The target is archaeal uL24, a protein of the large ribosomal subunit; the chain used here may represent just one domain of it.

Target sequence: MSSKPSKVRKKLFKSPAHIRSNRISSHLSDDLRDKYGIRSMRLRKGDTVKVMRGEYKGIEGKVKGVNAKTGRITVEGITREKIAGGTVPVEVHSSKVVIMNLNLDDKWRKDKLEAHEEA

The starting design is a 92-residue minibinder: PDYYISKSEYEVIESKLERVVDLREDGNSTPEEVRNALLDLRDAVLELMNKYGLTRDEIMAYLLDVLYDVMGSSPEEVFEMLDIVEEAIFNQ

Structure prediction before any mutation:
């Protein structure tokens, strides 16, 4: 299919410069961006993410917890052993992951995504 | 809280990121040119962080968004570049 000029840098759609301090959004995979026409979404428990940078790069897993105050998440399979034994989950910042699959149990989220598909 | 930086501050960061990307994609650029562009970017980023009291996570999330705009590439390519940028900012 004809490709869009995705390699051309686009300056037409710049919004006002803005840094978000409490963001729990992550970028979507290429497949999800193509399907829904959006670049990022707020993370939810049950989403499948892939870690793209840092110590745990390459690991995929379901989001187990979201800390809205810090913008960090916990992911299945990402844990650290305690000195006394046992494991604790390790928090990863949402900017270090990409969403590979979306949890659609939430009706509001599902309806929002379906609206994007129809447009 | 959310931060609103000035248009000129945004344009400085975007322009310096563009230069790093362009030099890395240019087969004729020297390692010295790339290093100097990264150091120039680092200085601008550190100044912005100091001015607004931004954390490392906050500025890296912001730079990721700018890199997506600059590169228009796959997530893998964008995150690889972000690793290079983060190293230049925080490992010197």
């Amino acid at each position: 299919m004809s490709s869009k000029p995705s390699k051309v840098r686009k300056k037409l759609f710049k919004s006002p410069a803005h840094i978000r301090s409490n963001r729990i959004s992550s970028h979507l995979s290429d497949d999800l961006r193509d399907k829904y026409g959006i670049r990022s979404m707020r993370l939810r428990k049950g989403d499948t993410v892939k870690v793209m940078r840092g110590e745990y790069k390459g690991i995929e897993g379901k989001v187990k917890g979201v800390n809205a105050k810090t913008g960090r998440i916990t992911v299945e399979g990402i844990t650290r052993e305690k000195i006394a034994g046992g494991t604790v989950p390790v928090e990863v910042h949402s900017s270090k992951v990409v969403i590979m699959n979306l949890n659609l149990d939430d009706k509001w989220r599902k309806d929002k995504l379906e609206a994007h598909e129809e447009a | 809280p959310d931060y609103y930086i000035s248009k000129s501050e945004y344009e400085v960061i975007e322009s310096k990121l563009e230069r790093v990307v362009d030099l890395r994609e240019d087969g004729n650029s020297t390692p010295e040119e790339v290093r100097n562009a990264l150091l120039d970017l680092r200085d601008a980023v550190l100044e912005l962080m100091n001015k607004y009291g931004l954390t490392r996570d906050e500025i890296m999330a912001y730079l990721l968004d700018v890199l997506y705009d600059v590169m228009g590439s796959s997530p893998e390519e964008v995150f690889e570049m972000l690793d290079i940028v983060e190293e230049a900012i925080f490992n010197q």

The site combines an exposed strand around target H18, I19 and R20, a surface around H27 and D30, and a patch formed by M52, R53, K96 and V98. The binder pairs its N-terminal strand with the first region and lays helices 3 and 4 across the others, with acidic side chains meeting several target arginines.

All structures and effects on binding are computed, not measured, and reflect how favorable each modelled interface appears. Every swap is made in the binder, and each variant is compared with the parent sequence, the best design up to that point.

## Variant 1: L54N

With L54N applied, predicted binding to the target is reduced. Binder L54 lies in a loop and rests against target I19. Asparagine is similar in size but polar, and probably makes a poor partner for that hydrocarbon side chain. The variant has no reliably modelled pose and is dropped.

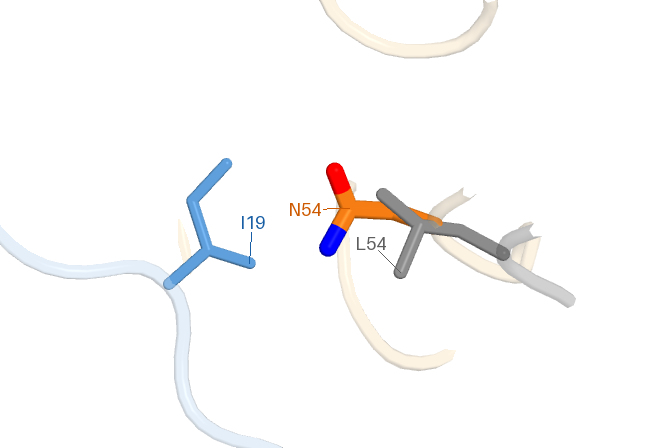
L54N near target I19, with the old side chain in gray, the new one in orange and target residues in blue. These views use one predicted model apiece and draw its polar contacts as dashes; only those that persist from model to model count as bonds in the text.

## Variant 2: F79I

The binder is altered by F79I, and its predicted grip is greatly loosened. F79, on helix 4, nestles among target M52, R53, K96 and V98. Isoleucine stays hydrophobic but likely cannot cover this patch as a flat ring does. The binder's placement becomes uncertain, and F79 is kept.

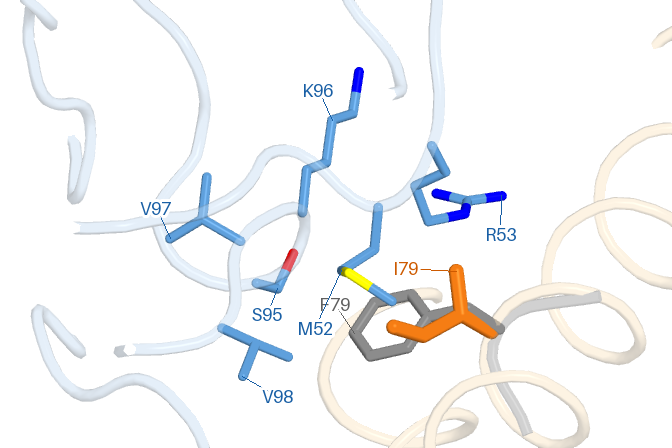
F79I, overlaid on the parent's pose, with target M52, R53, K96 and V98.

## Variant 3: Y62H

Once Y62H is introduced, the design is expected to be a weaker binder. Y62, on helix 3, also leans on target I19. Histidine's smaller, more polar ring may shield the isoleucine less well, although no dependable pose shows this. The tyrosine stays.

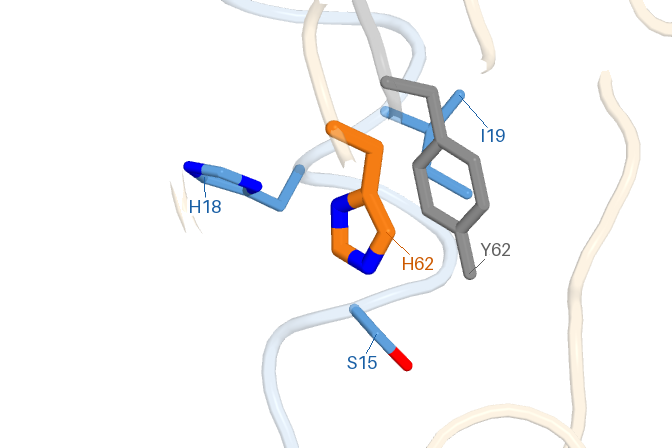
Y62H beside target S15, H18 and I19.

## Variant 4: F79L

For F79L, computed affinity shows a steep decline from the parent sequence. Leucine branches farther from the backbone than isoleucine, yet it too leaves the docking unresolved. Hydrophobicity alone appears insufficient against target M52, R53, K96 and V98, and the swap is discarded.

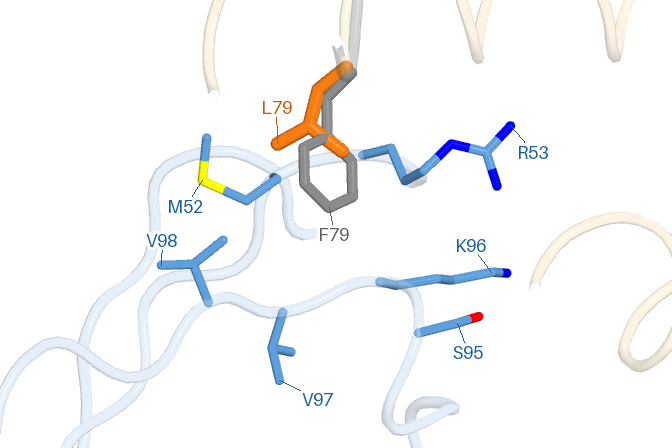
F79L, superposed on the parent's pose, among target M52, R53, K96 and V98.

## Variant 5: D2R/Y3F

With D2R/Y3F, the binder ranks below the parent sequence in predicted binding. On the binder's strand, D2 contacts target H18 and R20, while Y3 sits against I19 and hydrogen-bonds to it backbone to backbone. Arginine could repel R20, whereas phenylalanine removes only a hydroxyl. With no trustworthy pose and both changes made together, neither can be singled out, and neither is kept.

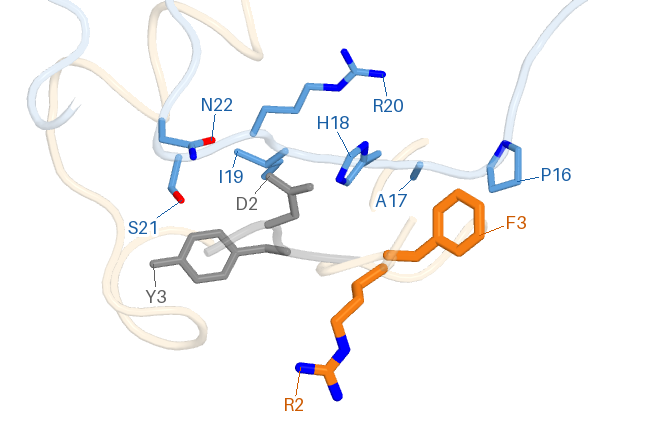
D2R/Y3F, overlaid on the parent's pose, along target P16 to N22.

## Variant 6: P1I/D57Q

With P1I/D57Q applied, binding is expected to weaken. Binder P1 hydrogen-bonds to target S21 through its backbone, and D57 on helix 3 forms a salt bridge with target R72 and touches H93. Neutral glutamine cannot retain that charge pairing, but the more flexible terminus may also matter. The pose is undetermined, and both swaps are set aside.

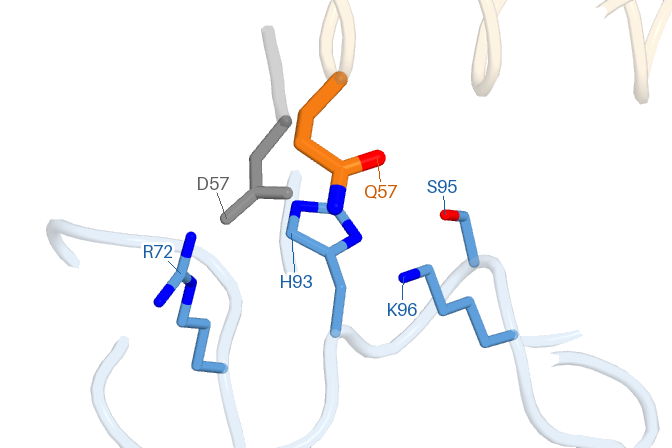
D57Q near target R72, H93, S95 and K96.

## Variant 7: L64N

The binder is altered by L64N, which loosens its modelled grip. L64, on helix 3, lies against target H27 and S95. Although both are polar, the leucine presumably supplies a close nonpolar fit that asparagine lacks. No convincing complex emerges, and the parent stands.

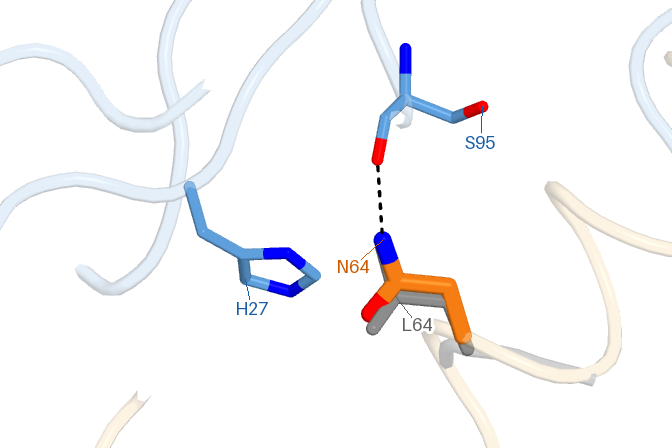
L64N facing target H27 and S95.

## Variant 8: E58R

Once E58R is introduced, the design becomes a weaker binder by prediction. E58, on helix 3, contacts target S21, with R20 and R23 nearby. A long, positive side chain is plausibly unwelcome among these arginines. The variant cannot be placed with confidence and is not retained.

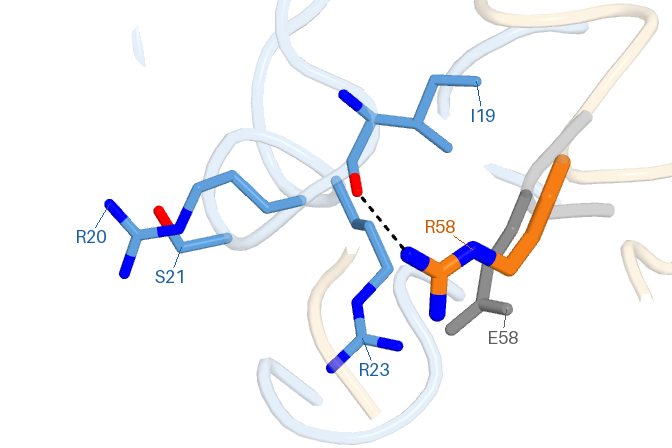
E58R with target I19, R20, S21 and R23.

## Variant 9: V34I/S74K

For V34I/S74K, computed affinity improves on the parent sequence. Binder position 34, in helix 2, has no persistent target contact as either residue. Position 74, in the loop before helix 4, only grazes target D30 before and after. Lysine might attract that aspartate, and isoleucine might fill out the binder's own packing, but the contacts establish neither explanation. Both swaps enter the parent sequence.

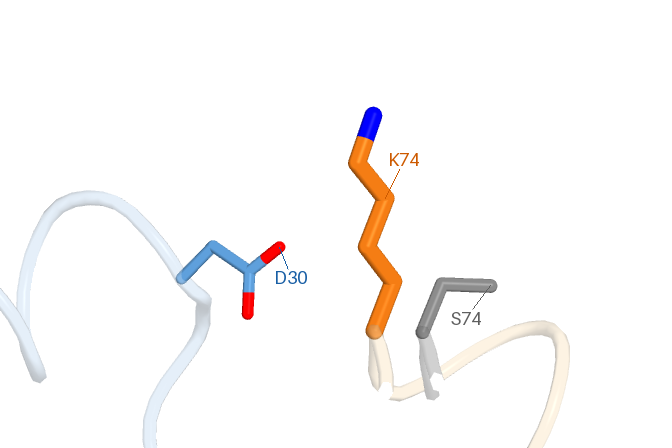
S74K next to target D30.

## Variant 10: Y68L/E76Y

With Y68L/E76Y, the binder is predicted to rank below its parent. Y68 on helix 3 rests on target H27 and R39, and E76 on helix 4 touches target M52. Leucine gives up a ring suited to lying against histidine and arginine, while tyrosine adds bulk beside M52. Either could account for the poorly defined pose, and the pair is dropped.

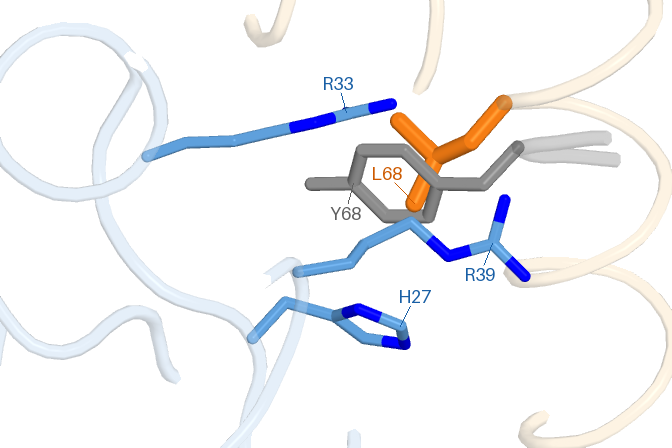
Y68L near target H27, R33 and R39.

## Variant 11: L64A

With L64A applied, predicted binding is sharply reduced, and no stable placement is found. In the current parent, L64 lies against target H27, which alanine is probably too short to reach. Together with L64N, this suggests that the position needs both bulk and nonpolar character. Leucine remains.

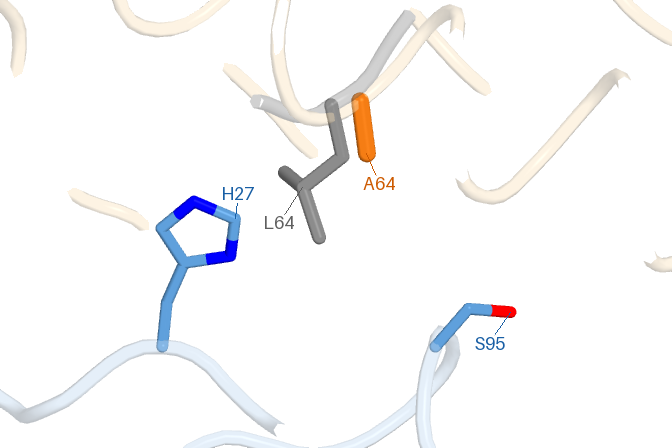
L64A opposite target H27 and S95.

## Variant 12: E58D

The binder is altered by E58D, and its predicted grip stays about as it was. E58 has no consistent target contact in this parent, and aspartate just brushes target R23. Elsewhere, binder I5 gains a backbone hydrogen bond with target A17 and binder E18 a salt bridge with target R9, while binder Y3 loses its packing against I19. Given E58R, charge seems to matter more here than exact length. The parent keeps E58.

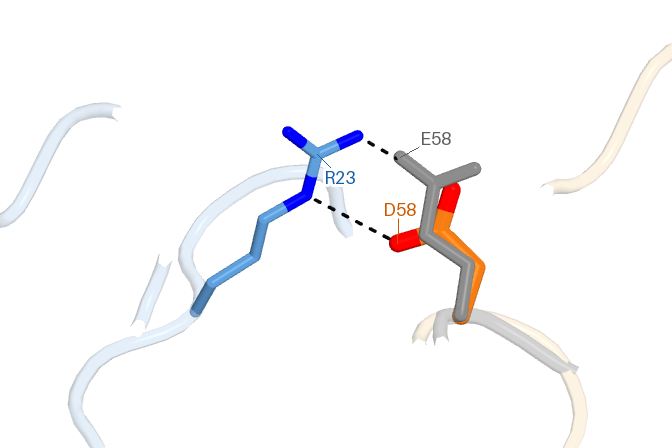
E58D close to target R23.

## Variant 13: L82G

Once L82G is introduced, the design is expected to be a much weaker binder. L82, on helix 4, presses against target R53. Glycine removes that surface and may also destabilize the helix carrying F79. The uncertain pose cannot separate these effects, and the swap is rejected.

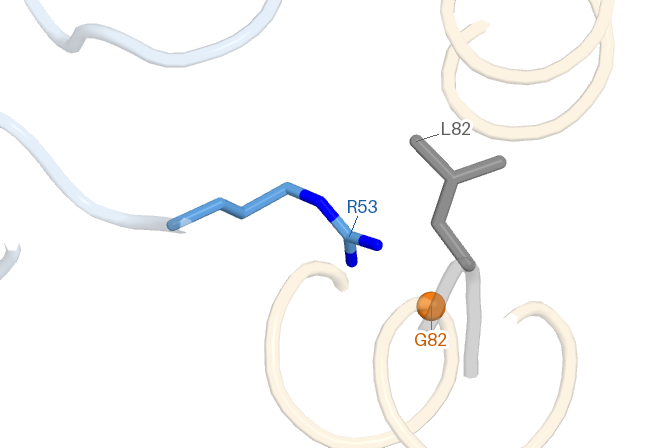
L82G beside target R53.

## Variant 14: P75A

For P75A, computed affinity shows a large improvement over the parent sequence. At the start of helix 4, P75 rests against target D30, whereas A75 forms a hydrogen bond to it through the backbone. Proline has no amide hydrogen, so alanine plausibly frees a donor for the aspartate.

The pose also shifts, which may contribute. Binder D2 gains contact with target H18, binder I5 a backbone hydrogen bond with target A17, and binder Y62 contact with A17, while binder E76 leaves target M52. P75A is carried forward.

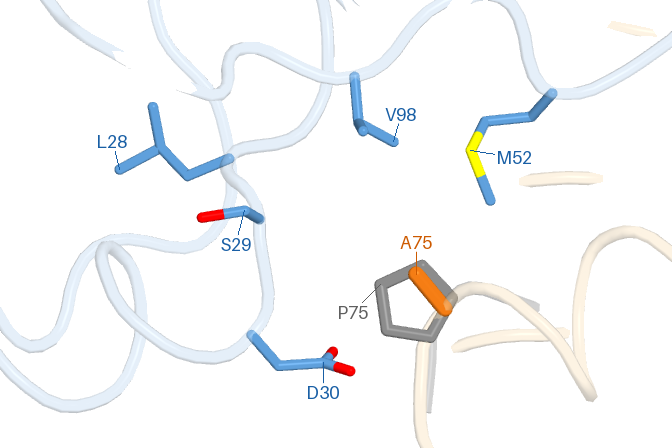
P75A with target L28, S29, D30, M52 and V98.

## Variant 15: F79L

With F79L, now in the parent carrying A75, the binder again ranks far lower in predicted binding and lacks a credible pose. F79 still contacts target M52, R53, K96 and V98, and the new hydrogen bond nearby apparently cannot compensate for losing the ring. Phenylalanine stays.

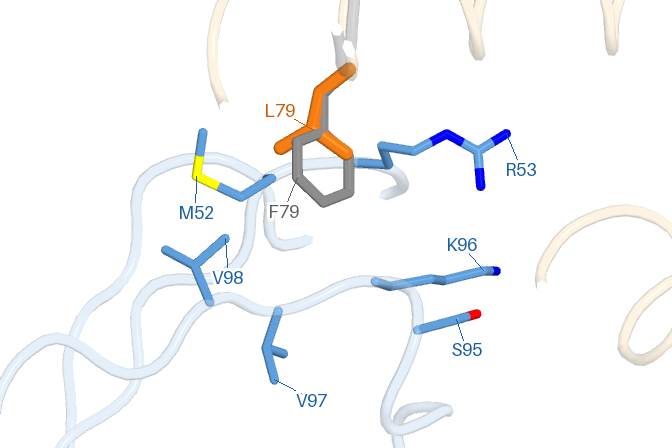
F79L, laid over the parent's pose, with target M52, R53, K96 and V98.

## Variant 16: K7L

With K7L applied, modelled binding is reduced. Binder position 7, on helix 1, makes only glancing contact with target P16 as either lysine or leucine, so the contacts do not explain the decline. K7 is retained.

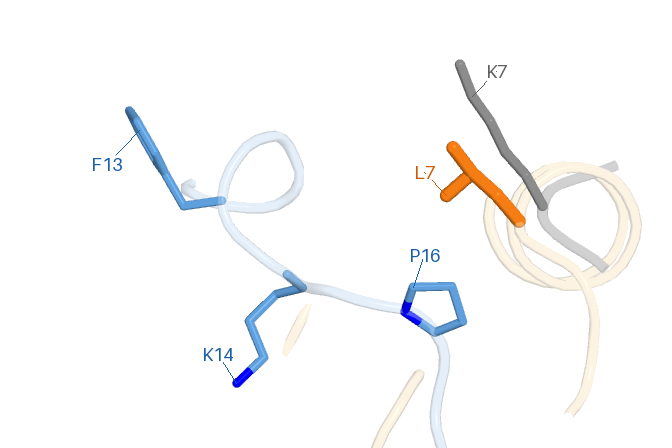
K7L near target F13, K14 and P16.

## Variant 17: V78I

The binder is altered by V78I, and its predicted grip is tightened. Neither residue at this helix 4 position holds a steady contact with the target, but binder E58 now lies against target I19. The effect is probably indirect, perhaps through fuller packing within the binder next to F79. V78I joins the parent sequence.

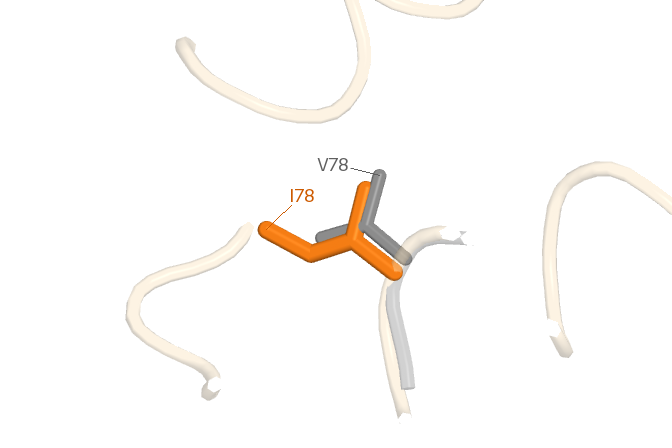
V78I, with no target residue close enough to be drawn.

## Variant 18: F79D

Once F79D is introduced, the design is predicted to be a far weaker binder, with no well-defined pose. Aspartate might seem to complement target R53 and K96, but it removes the ring and puts a charge beside M52 and V98. As with isoleucine and leucine, the loss of broad aromatic packing is the likely cause. The swap is discarded.

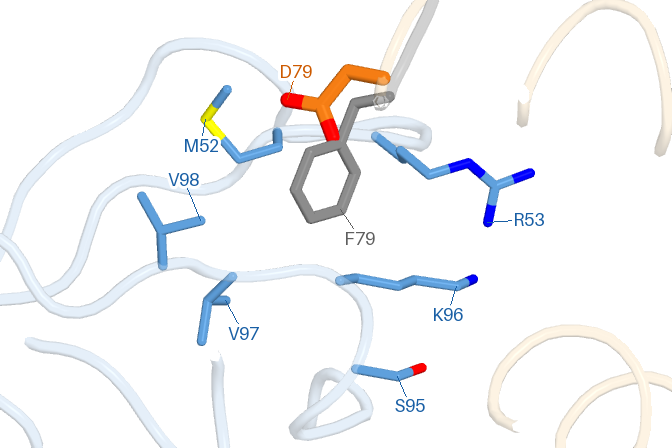
F79D, superposed on the parent's pose, among target M52, R53, K96 and V98.

## Variant 19: S8A/E14Y

For S8A/E14Y, computed affinity shows no real departure from the parent sequence. Both positions are on helix 1: residue 8 has no lasting target contact, and residue 14 rests on target K11 as either glutamate or tyrosine. The pose shifts, and binder E58 exchanges its contact with target S21 for a salt bridge with R23. The pair seems tolerated but is not adopted.

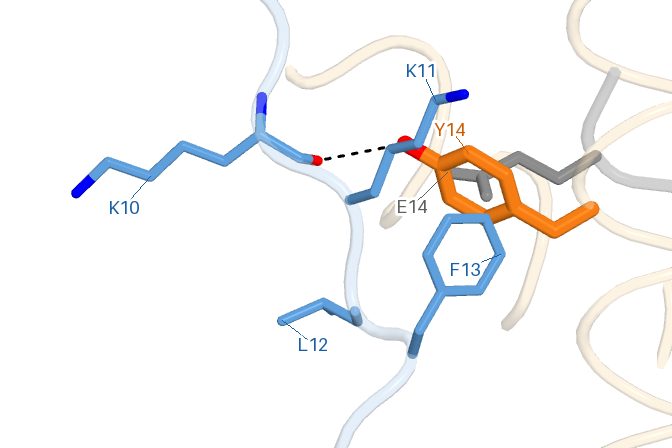
E14Y alongside target K10, K11, L12 and F13.

## Final design and target preferences

The best design is variant 17, which carries V34I/S74K/P75A/V78I. It has a confidently modelled interface and is predicted to bind far better than the start.

Final sequence: PDYYISKSEYEVIESKLERVVDLREDGNSTPEEIRNALLDLRDAVLELMNKYGLTRDEIMAYLLDVLYDVMGSKAEEIFEMLDIVEEAIFNQ

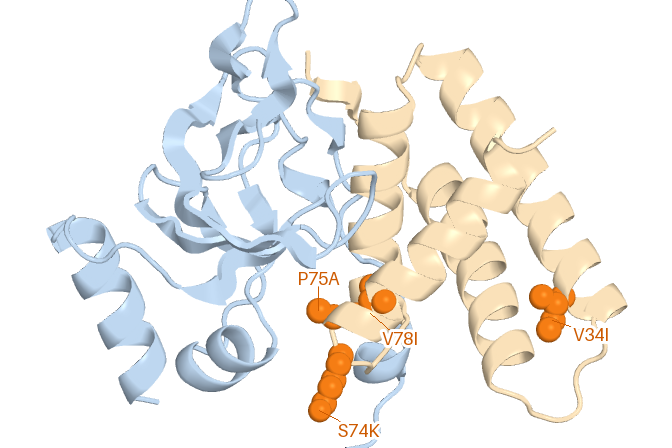
The final complex, with the target in pale blue, the binder in pale orange and side chains that differ from the start as orange spheres.

The predictions favor an interface anchored by helix 4. Binder F79 covers target M52, R53, K96 and V98, and none of its nonaromatic replacements is tolerated. Leucine at binder position 82 supports it against R53, and alanine at 75 leaves the backbone free to bond with target D30. Target I19 appears to want large hydrophobic or aromatic neighbors, supplied by binder L54 and Y62 beside the paired strand, while target H27 is best met by leucine at binder position 64.

Acidic residues complement the basic surroundings in the final model: binder E18 pairs with target K11, D57 with R72, D65 with R23, D69 with K14 and R39, and D83 and E86 with R53, though none is tested alone. Binder position 58 accepts either acid. Away from direct contact, isoleucine is favored at 78, while I34 and K74 are supported only as a pair.

The predictions argue against losing the ring at binder position 79, restoring proline at 75, truncating 64 or 82, placing smaller or more polar residues at 54, 62 or 64, and introducing arginine at 58 or leucine at 7.